Side-chain swaps in an antibody Fv against Protein YxiB

Target, Protein YxiB from Bacilli (possibly just one domain of it): MHSEMLLHSVKADLHEKQEQIHQLKRVLHEIRQIKHDFSEAQHLIHRPHLNREAWRGTHAERFEDIREGMNKAYQQIKSDQVSGIIESIEGKIHSLEGDVYSIRRQITRIEHEIEKEKHKK

Starting Fv, heavy and light variable domains: VH: QVQLVESGGGVVRPGRSLRLSCAASGFTFSSSDMNWVRQAPGKGLEWVAYINYDGSTKYYRDSVKGRFTISRDDSKNTLYLQMNSLRTEDTAVYYCARADNGGDDSDYFPGAMDVWGLGTTVTVSS VL: DIVMTQSPLSLSVTPGEPASISCRSSQSLSNRYSDFDLDWYLQKPGHSPQLLIYLADILASGVPDRFSGSGSGTEYTLKISRVEAEDVGVYYCMQGLQFPLTFGQGTKLEIK

Computed backbone of the complex, before any changes:
């Protein structure tokens, strides 16, 4: 009775951990796609190309300052923020996978205790 | 009846690659977790890598991370270990081992390596 | 990493007499998810390892009942009630609590 109730509770915990892993892997896939899309779009910062012979003066300098700022922001998001999030999610998934391994061994112990209880009767 | 047979060992120079295979028979391979364990000449056992039954979870010892890749092909009942950038300290007999006899829904999971192969020898030398 | 230490490293036993092998871990082999996460293996001369005991005290299928295991926390023991010639080999403990999985250094059992 007690061991069978514990087994049910532990199996529910296992299911929850496995669902968390699946959801995090789905999110990770989406974030990796966002990182890829950011990388693909980065080249658009350099369009249109300003020809120095045709563009001069204060407006050209302002446009190039804006373009440089956009490129810096893209690099910061891609390198520092998105990659950091990816690494954090990967670490959490790895930790949860270790927990799942341990829970499965706990289930083995509980099933052994249930078998011992049957033999006492 | 239940059997694991390793192959693909050999003598190679440092920096080269080898791919080990482990052919499984006599049990439902697709429901089993698998390990690679190695033993250097005259030394004890050393765990190398783990892969769970559906291949979604993998772990490696630190000294092989980034160089070795564990994988499985359930359609061929075969476990693999891709070993890149081999070093002399990787010299060992490599065993594959089954960790359980069922999937994640099984009521039976011994949590230990209950079936071992015969081993395949990898020698990394100049 | 959890360090596993076996004692003794070598043991010579008269047939029919008992034997005892100890395994100590650098941290408890129990946590909130698992208890007694220690397995015992035997490697007979010229053979692959074979499982004897898992989760400290559960006998593997086909293993004679003269083998038994006990322990908790950081201290675990394998006992053979009556040693037979076929028991010769190297005995390893292994913790299964956390990755990386780690083995003790082995205990060689010989017959006097």

The site was a helical surface, running mainly from target His94 to His112, with contributions from Lys11, Lys17 and Lys25. Binder residues are labelled heavy or light below, and numbering is sequential along each chain, with no antibody scheme applied. All complexes were modelled and all binding outcomes were predicted from them, so nothing here was measured.

The starting Fv met the target's arginines with aspartates: heavy Asp33 and Asp100 paired with target Arg104, light Asp37 and Asp39 with target Arg105, and light Asp57 with target Arg109. Target Tyr101 rested against heavy Tyr50, light Phe99 and light Leu101. Light Tyr33 lay across target Lys17, Asp99, Ser102 and Ile103, while heavy Tyr59 covered target His94 and Glu97. Each design was compared with the parent, meaning the best design up to that point.

1. With light Gly96Tyr in the binder, predicted affinity for the target fell sharply. This CDR-L3 glycine had only grazed target Tyr101 and Arg105, and the tyrosine version could not be placed on the target with confidence. Glycine takes almost no room and allows backbone angles that other residues resist, so the ring may have crowded the interface or distorted the loop. The starting Fv remained the parent.

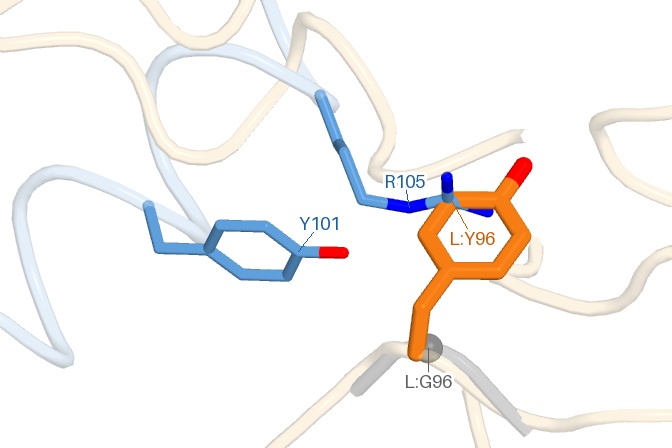
Light Gly96Tyr is laid onto the parent's pose near target Tyr101 and Arg105, with the old side chain gray, the new one orange and target residues blue. In every panel, a dashed line is a polar contact in that particular model; only those that persist from model to model count as bonds in the text.

2. Given light Tyr33Met and light Phe99Asp, the design was expected to fall far short of the parent in binding. In CDR-L1, the tyrosine had supplied broad packing and a hydrogen bond to target Lys17, while the CDR-L3 phenylalanine had leaned on target Tyr101. No reliable pose emerged afterwards. Methionine lacks the hydroxyl, and aspartate puts a small charged group where a nonpolar ring was, so either swap could have done the damage. Neither was kept.

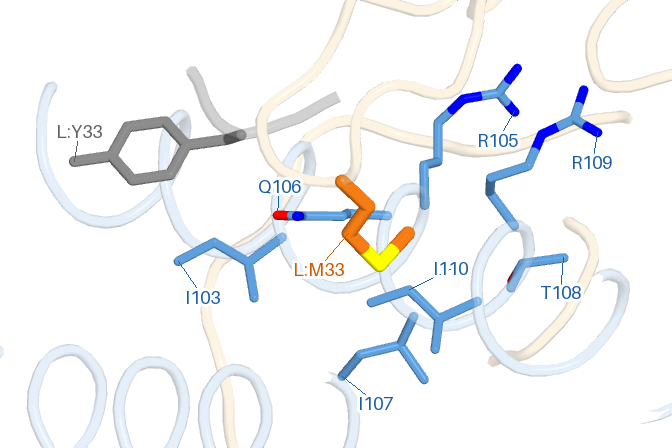
Light Tyr33Met is overlaid on the parent's pose, with target Ile103 and Arg105 through Ile110 drawn.

3. For light Arg32Tyr with light Asp37Phe, both in CDR-L1, the computed binding verdict was strongly unfavorable. Light Arg32 had sat near the like charge of target Lys17, and light Asp37 had packed against target Arg105 and formed a salt bridge with it. The new complex was too uncertain to read. Losing the salt bridge plausibly outweighed any relief from repulsion, though the swaps were not tested separately. The parent stayed.

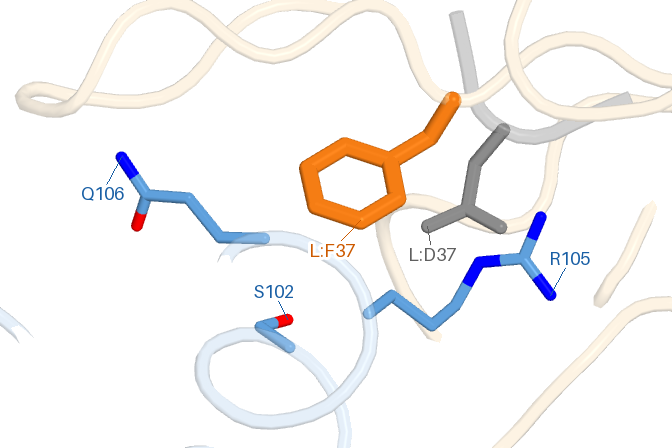
Light Asp37Phe is shown with target Ser102, Arg105 and Gln106.

4. Modelling of light Tyr54Asp with light Asp57Ser placed the design far below the parent. The framework tyrosine had just brushed target Thr108, and the CDR-L2 aspartate had formed a salt bridge with target Arg109. There was no trustworthy pose for the replacements. An acid was removed and another added nearby, leaving net charge unchanged, which suggested that the exact position of the charge mattered, although losing the ring may also have hurt. Both swaps were dropped.

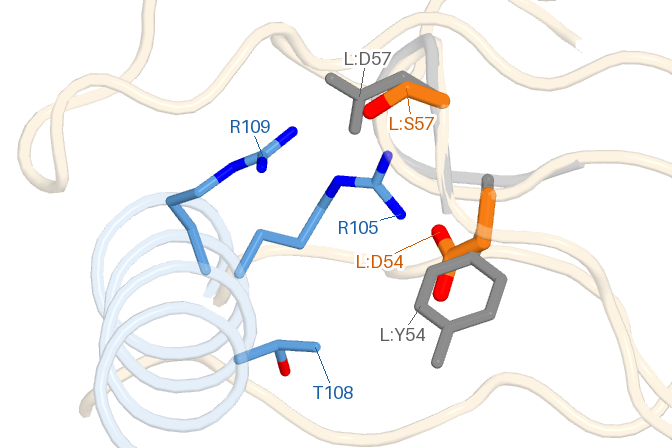
Light Tyr54Asp and Asp57Ser are superimposed on the parent's pose beside target Arg105, Thr108 and Arg109.

5. The predicted affinity of the heavy Gly103Arg and light Gly96Arg design came out far behind the parent's. The heavy glycine, in CDR-H3, had no steady target contact, and the light one lay at the fringe of target Tyr101 and Arg105. The design found no convincing binding arrangement. Extra positive charge was probably a poor match for an arginine-rich site, and bulk at light 96 would fit both this result and the earlier tyrosine. The pair was discarded.

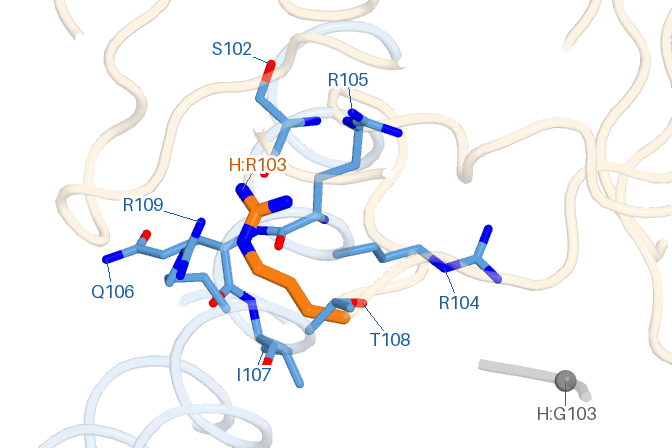
Heavy Gly103Arg is laid onto the parent's pose, with target Ser102 and Arg104 through Arg109 drawn.

6. When heavy Gly111Trp went into the binder, predicted affinity fell. The backbone hydrogen bond between this CDR-H3 glycine and target Arg105 implied a close approach, and the tryptophan version had no dependable pose. The largest side chain may simply have kept the loop from getting that close. Glycine was retained.

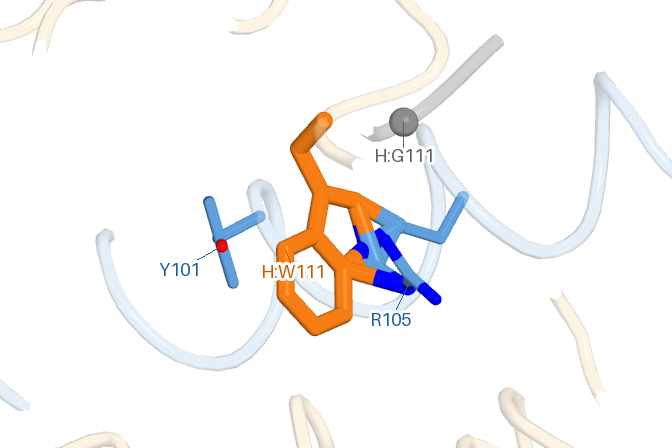
Heavy Gly111Trp is shown beside target Tyr101 and Arg105.

7. Given heavy Thr57Arg and heavy Gly111Ala, the design was expected to bind far less well than the parent. The CDR-H2 threonine had rested on target Glu97, and the glycine had made the backbone bond to target Arg105. Arginine could in principle pair with that glutamate, but the model was too uncertain to show it. Perhaps even a methyl group disturbed heavy 111, although the arginine could equally have been responsible. Neither swap went forward.

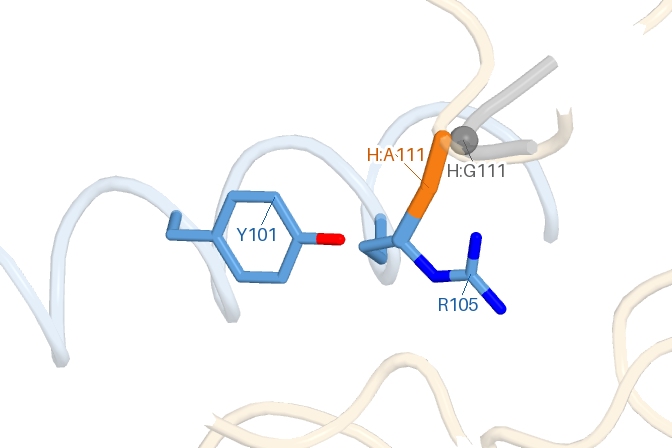
Heavy Gly111Ala is shown with target Tyr101 and Arg105.

8. For light Asp39Ser with light Asp57Glu, the predicted effect on binding was strongly unfavorable. These aspartates, in CDR-L1 and CDR-L2, had formed salt bridges with target Arg105 and Arg109 respectively, and no clear pose survived their replacement. Serine removes the charge, whereas glutamate keeps it but extends it by a methylene. A missing charge, a misplaced one or both could have explained the result. The parent was unchanged.

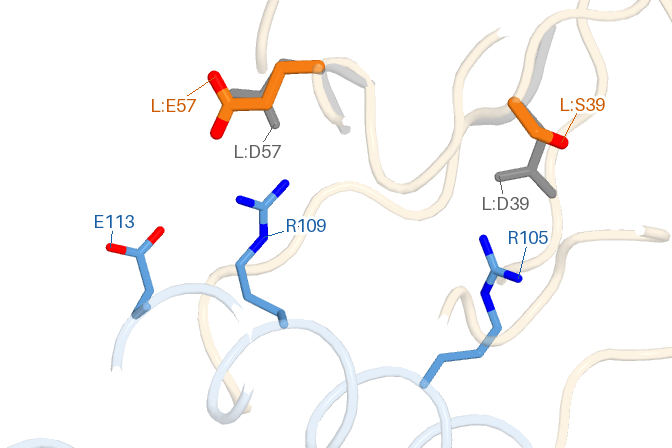
Light Asp57Glu and Asp39Ser are overlaid on the parent's pose with target Arg105, Arg109 and Glu113.

9. The prediction for light Ser34Glu with light Leu101Pro put the design far below the parent. The CDR-L1 serine had sat against target Ser102, and the CDR-L3 leucine against target Tyr101. The new residues could not be located reliably. Proline restricts the backbone and offers less nonpolar reach than leucine, and glutamate may have been too long for the serine's place, even near a basic surface. Both were left behind.

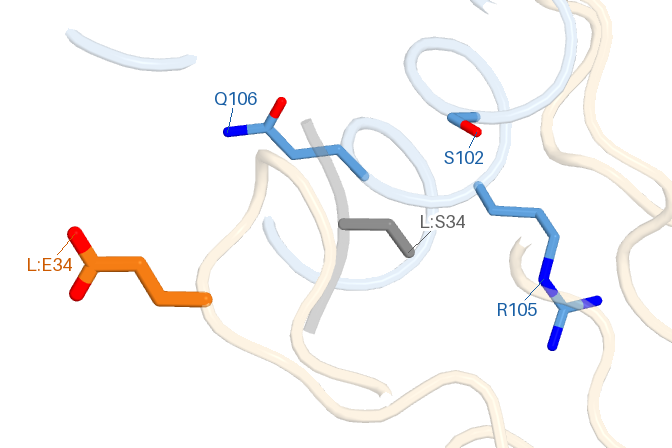
Light Ser34Glu is superimposed on the parent's pose near target Ser102, Arg105 and Gln106.

10. The modelled affinity of the heavy Pro110Tyr and light Phe36Lys design came out ahead of the parent's. In CDR-H3, the proline had only skimmed target Arg105 and Thr108. The tyrosine packed against target Tyr101, Arg104 and Arg105, hydrogen bonded to Arg104, and made backbone hydrogen bonds with Arg105 and Thr108. Light 36, in CDR-L1, scarcely reached target Arg109 before or after. Elsewhere, heavy Thr57 gained a hydrogen bond to target Glu97, light Tyr54 settled on target Thr108, and light Arg32 was no longer close to target Lys17. In exchange, heavy Phe109 lost its packing on target Arg104 and heavy Gly111 its bond to target Arg105. Tyrosine suits such a patch because its ring can lie along arginines and other rings while its hydroxyl accepts or donates a hydrogen bond. The contacts pointed toward that swap, but it was not isolated. Both swaps entered the new parent.

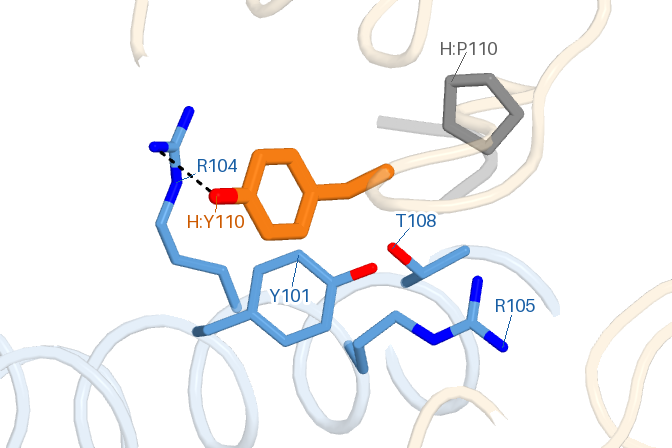
Heavy Pro110Tyr is shown with target Tyr101, Arg104, Arg105 and Thr108.

11. With light Ile58Leu added, predicted affinity rose. This CDR-L2 position lay against target His112 both before and after, and the only new contact was a hydrogen bond from heavy Tyr59 to target Glu97. Leucine branches one carbon farther from the backbone and may have fitted the histidine more comfortably, but the contacts did not really explain the gain. This design became the parent.

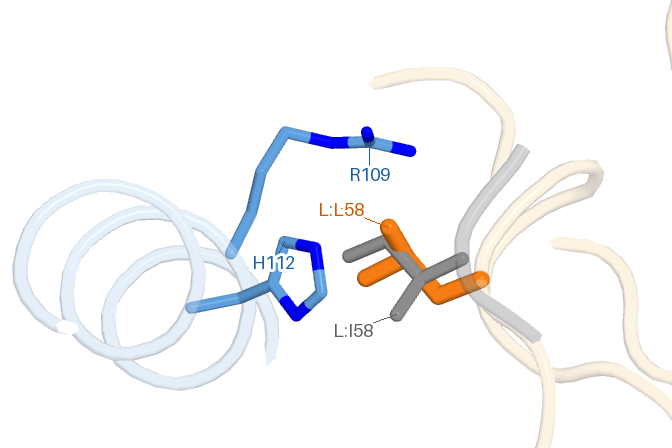
Light Ile58Leu is shown beside target Arg109 and His112.

12. Given heavy Gly103Tyr and light Asp35Asn, binding was expected to fall far short of the parent's. Heavy 103 still made no steady contact, and light 35, in CDR-L1, still only grazed target Arg109. The differences lay elsewhere: light Asn31 lost a hydrogen bond to target Ser102, light Tyr54 came off target Thr108, and heavy Tyr59 traded its bond to target Glu97 for bonds to the backbone of target His94 and Gly98. Altered loop shape or weaker attraction to the basic helix might have been the cause. Neither swap was kept.

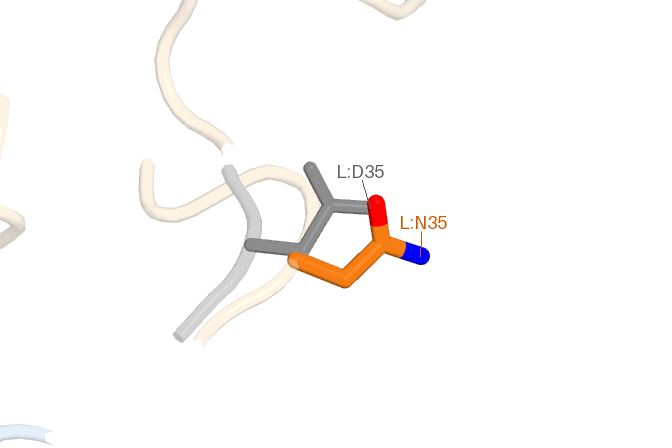
Light Asp35Asn is shown with no target residue near enough to draw.

13. For heavy Ala99Ile, the computed binding verdict was unfavorable. Neither residue made steady contact with the target from this spot at the base of CDR-H3. Heavy Gly111 regained its backbone bond to target Arg105, while heavy Tyr108 lost its packing against target Glu111. The larger, branched side chain may therefore have acted indirectly by shifting the loop. Alanine stayed.

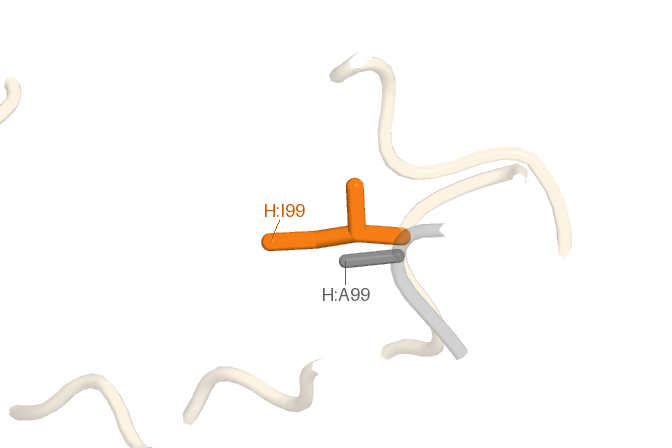
Heavy Ala99Ile is shown without target residues, none being close enough to include.

14. Modelling of heavy Tyr59Met with light Asn31Gly placed the design above the parent. In CDR-H2, methionine kept the packing against target His94 and Glu97 but gave up the hydrogen bond to Glu97. In CDR-L1, glycine gave up the bond to target Ser102 and only brushed target Gln106. Its neighbors changed partners: light Arg32 gained a backbone hydrogen bond to target Gln106, and light Tyr33 packed on target Val10 and bonded to Asp13 instead of Lys17. The salt bridge from heavy Asp33 to target Arg104 was lost, as was the backbone bond from heavy Tyr110 to target Thr108. Glycine may have let CDR-L1 settle more favorably, but its share could not be separated from methionine's. Both swaps were carried forward.

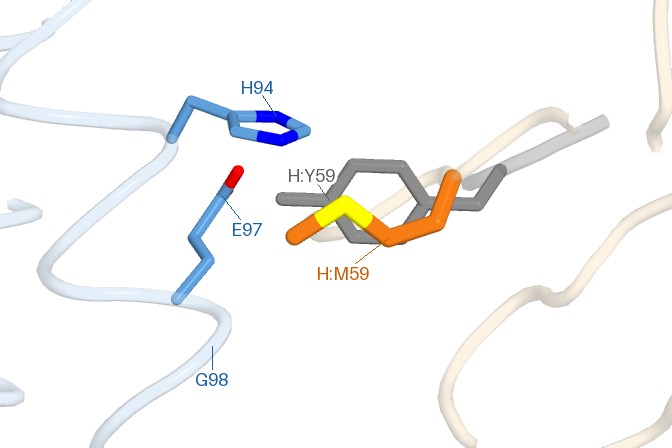
Heavy Tyr59Met is shown with target His94, Glu97 and Gly98.

15. The predicted affinity of the light Asp39Pro and light Leu97Val design came out far behind the parent's. The aspartate had formed a salt bridge with target Arg105, while the CDR-L3 leucine had hardly touched target Ser102. No credible pose was found. As with the earlier serine, losing the acid at light 39 was a likely cause, and proline may have added backbone strain, but both attempts included another swap. The parent stood.

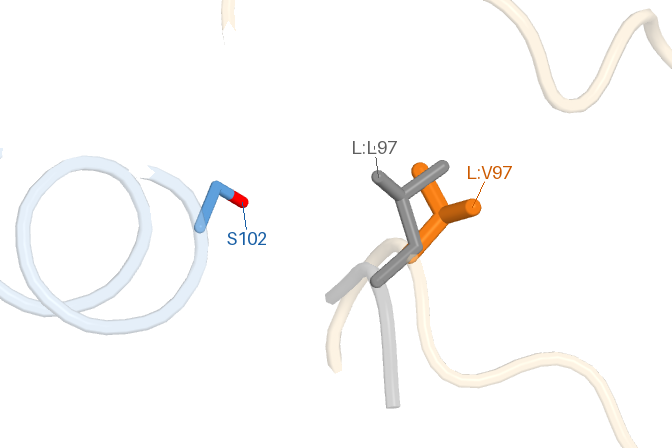
Light Leu97Val is shown beside target Ser102.

The best overall was design 14, carrying heavy Tyr59Met and Pro110Tyr plus light Asn31Gly, Phe36Lys and Ile58Leu. It was predicted to bind far better than the starting Fv, with moderate confidence in the modelled interface.

Final Fv: VH: QVQLVESGGGVVRPGRSLRLSCAASGFTFSSSDMNWVRQAPGKGLEWVAYINYDGSTKMYRDSVKGRFTISRDDSKNTLYLQMNSLRTEDTAVYYCARADNGGDDSDYFYGAMDVWGLGTTVTVSS VL: DIVMTQSPLSLSVTPGEPASISCRSSQSLSGRYSDKDLDWYLQKPGHSPQLLIYLADLLASGVPDRFSGSGSGTEYTLKISRVEAEDVGVYYCMQGLQFPLTFGQGTKLEIK

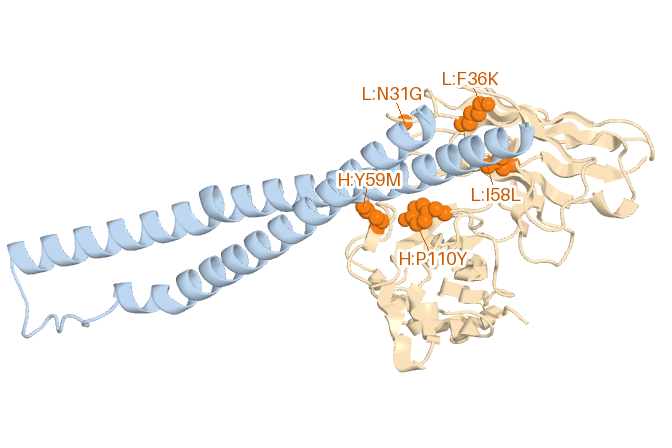
The whole final complex is shown with the target pale blue, the binder pale orange and the side chains that differ from the start as orange spheres.

For this target, the predictions favored well-placed acids: aspartates at light 37 and 39 for target Arg105, and at light 57 for target Arg109. They also favored aromatic and nonpolar cover for target Tyr101, from heavy Tyr50, light Phe99 and light Leu101, with a tyrosine at heavy 110 extending it across target Arg104 and Arg105. Toward the ends of the site, the favored design had leucine at light 58 against target His112, and threonine at heavy 57 and methionine at heavy 59 around target Glu97. In CDR-L1, it combined glycine at light 31, tyrosine at light 33 reaching target Val10 and Asp13, and a small serine at light 34 against target Gln106.

The predictions argued against replacing those aspartates, stripping the packing from target Tyr101, or enlarging light Gly96, heavy Ala99 or heavy Gly111. Designs that added arginines or put bulk at heavy 103 also fared poorly. The warnings about light 96 and heavy 99 and 111 were supported by single swaps, while the others rested on pairs and were less certain.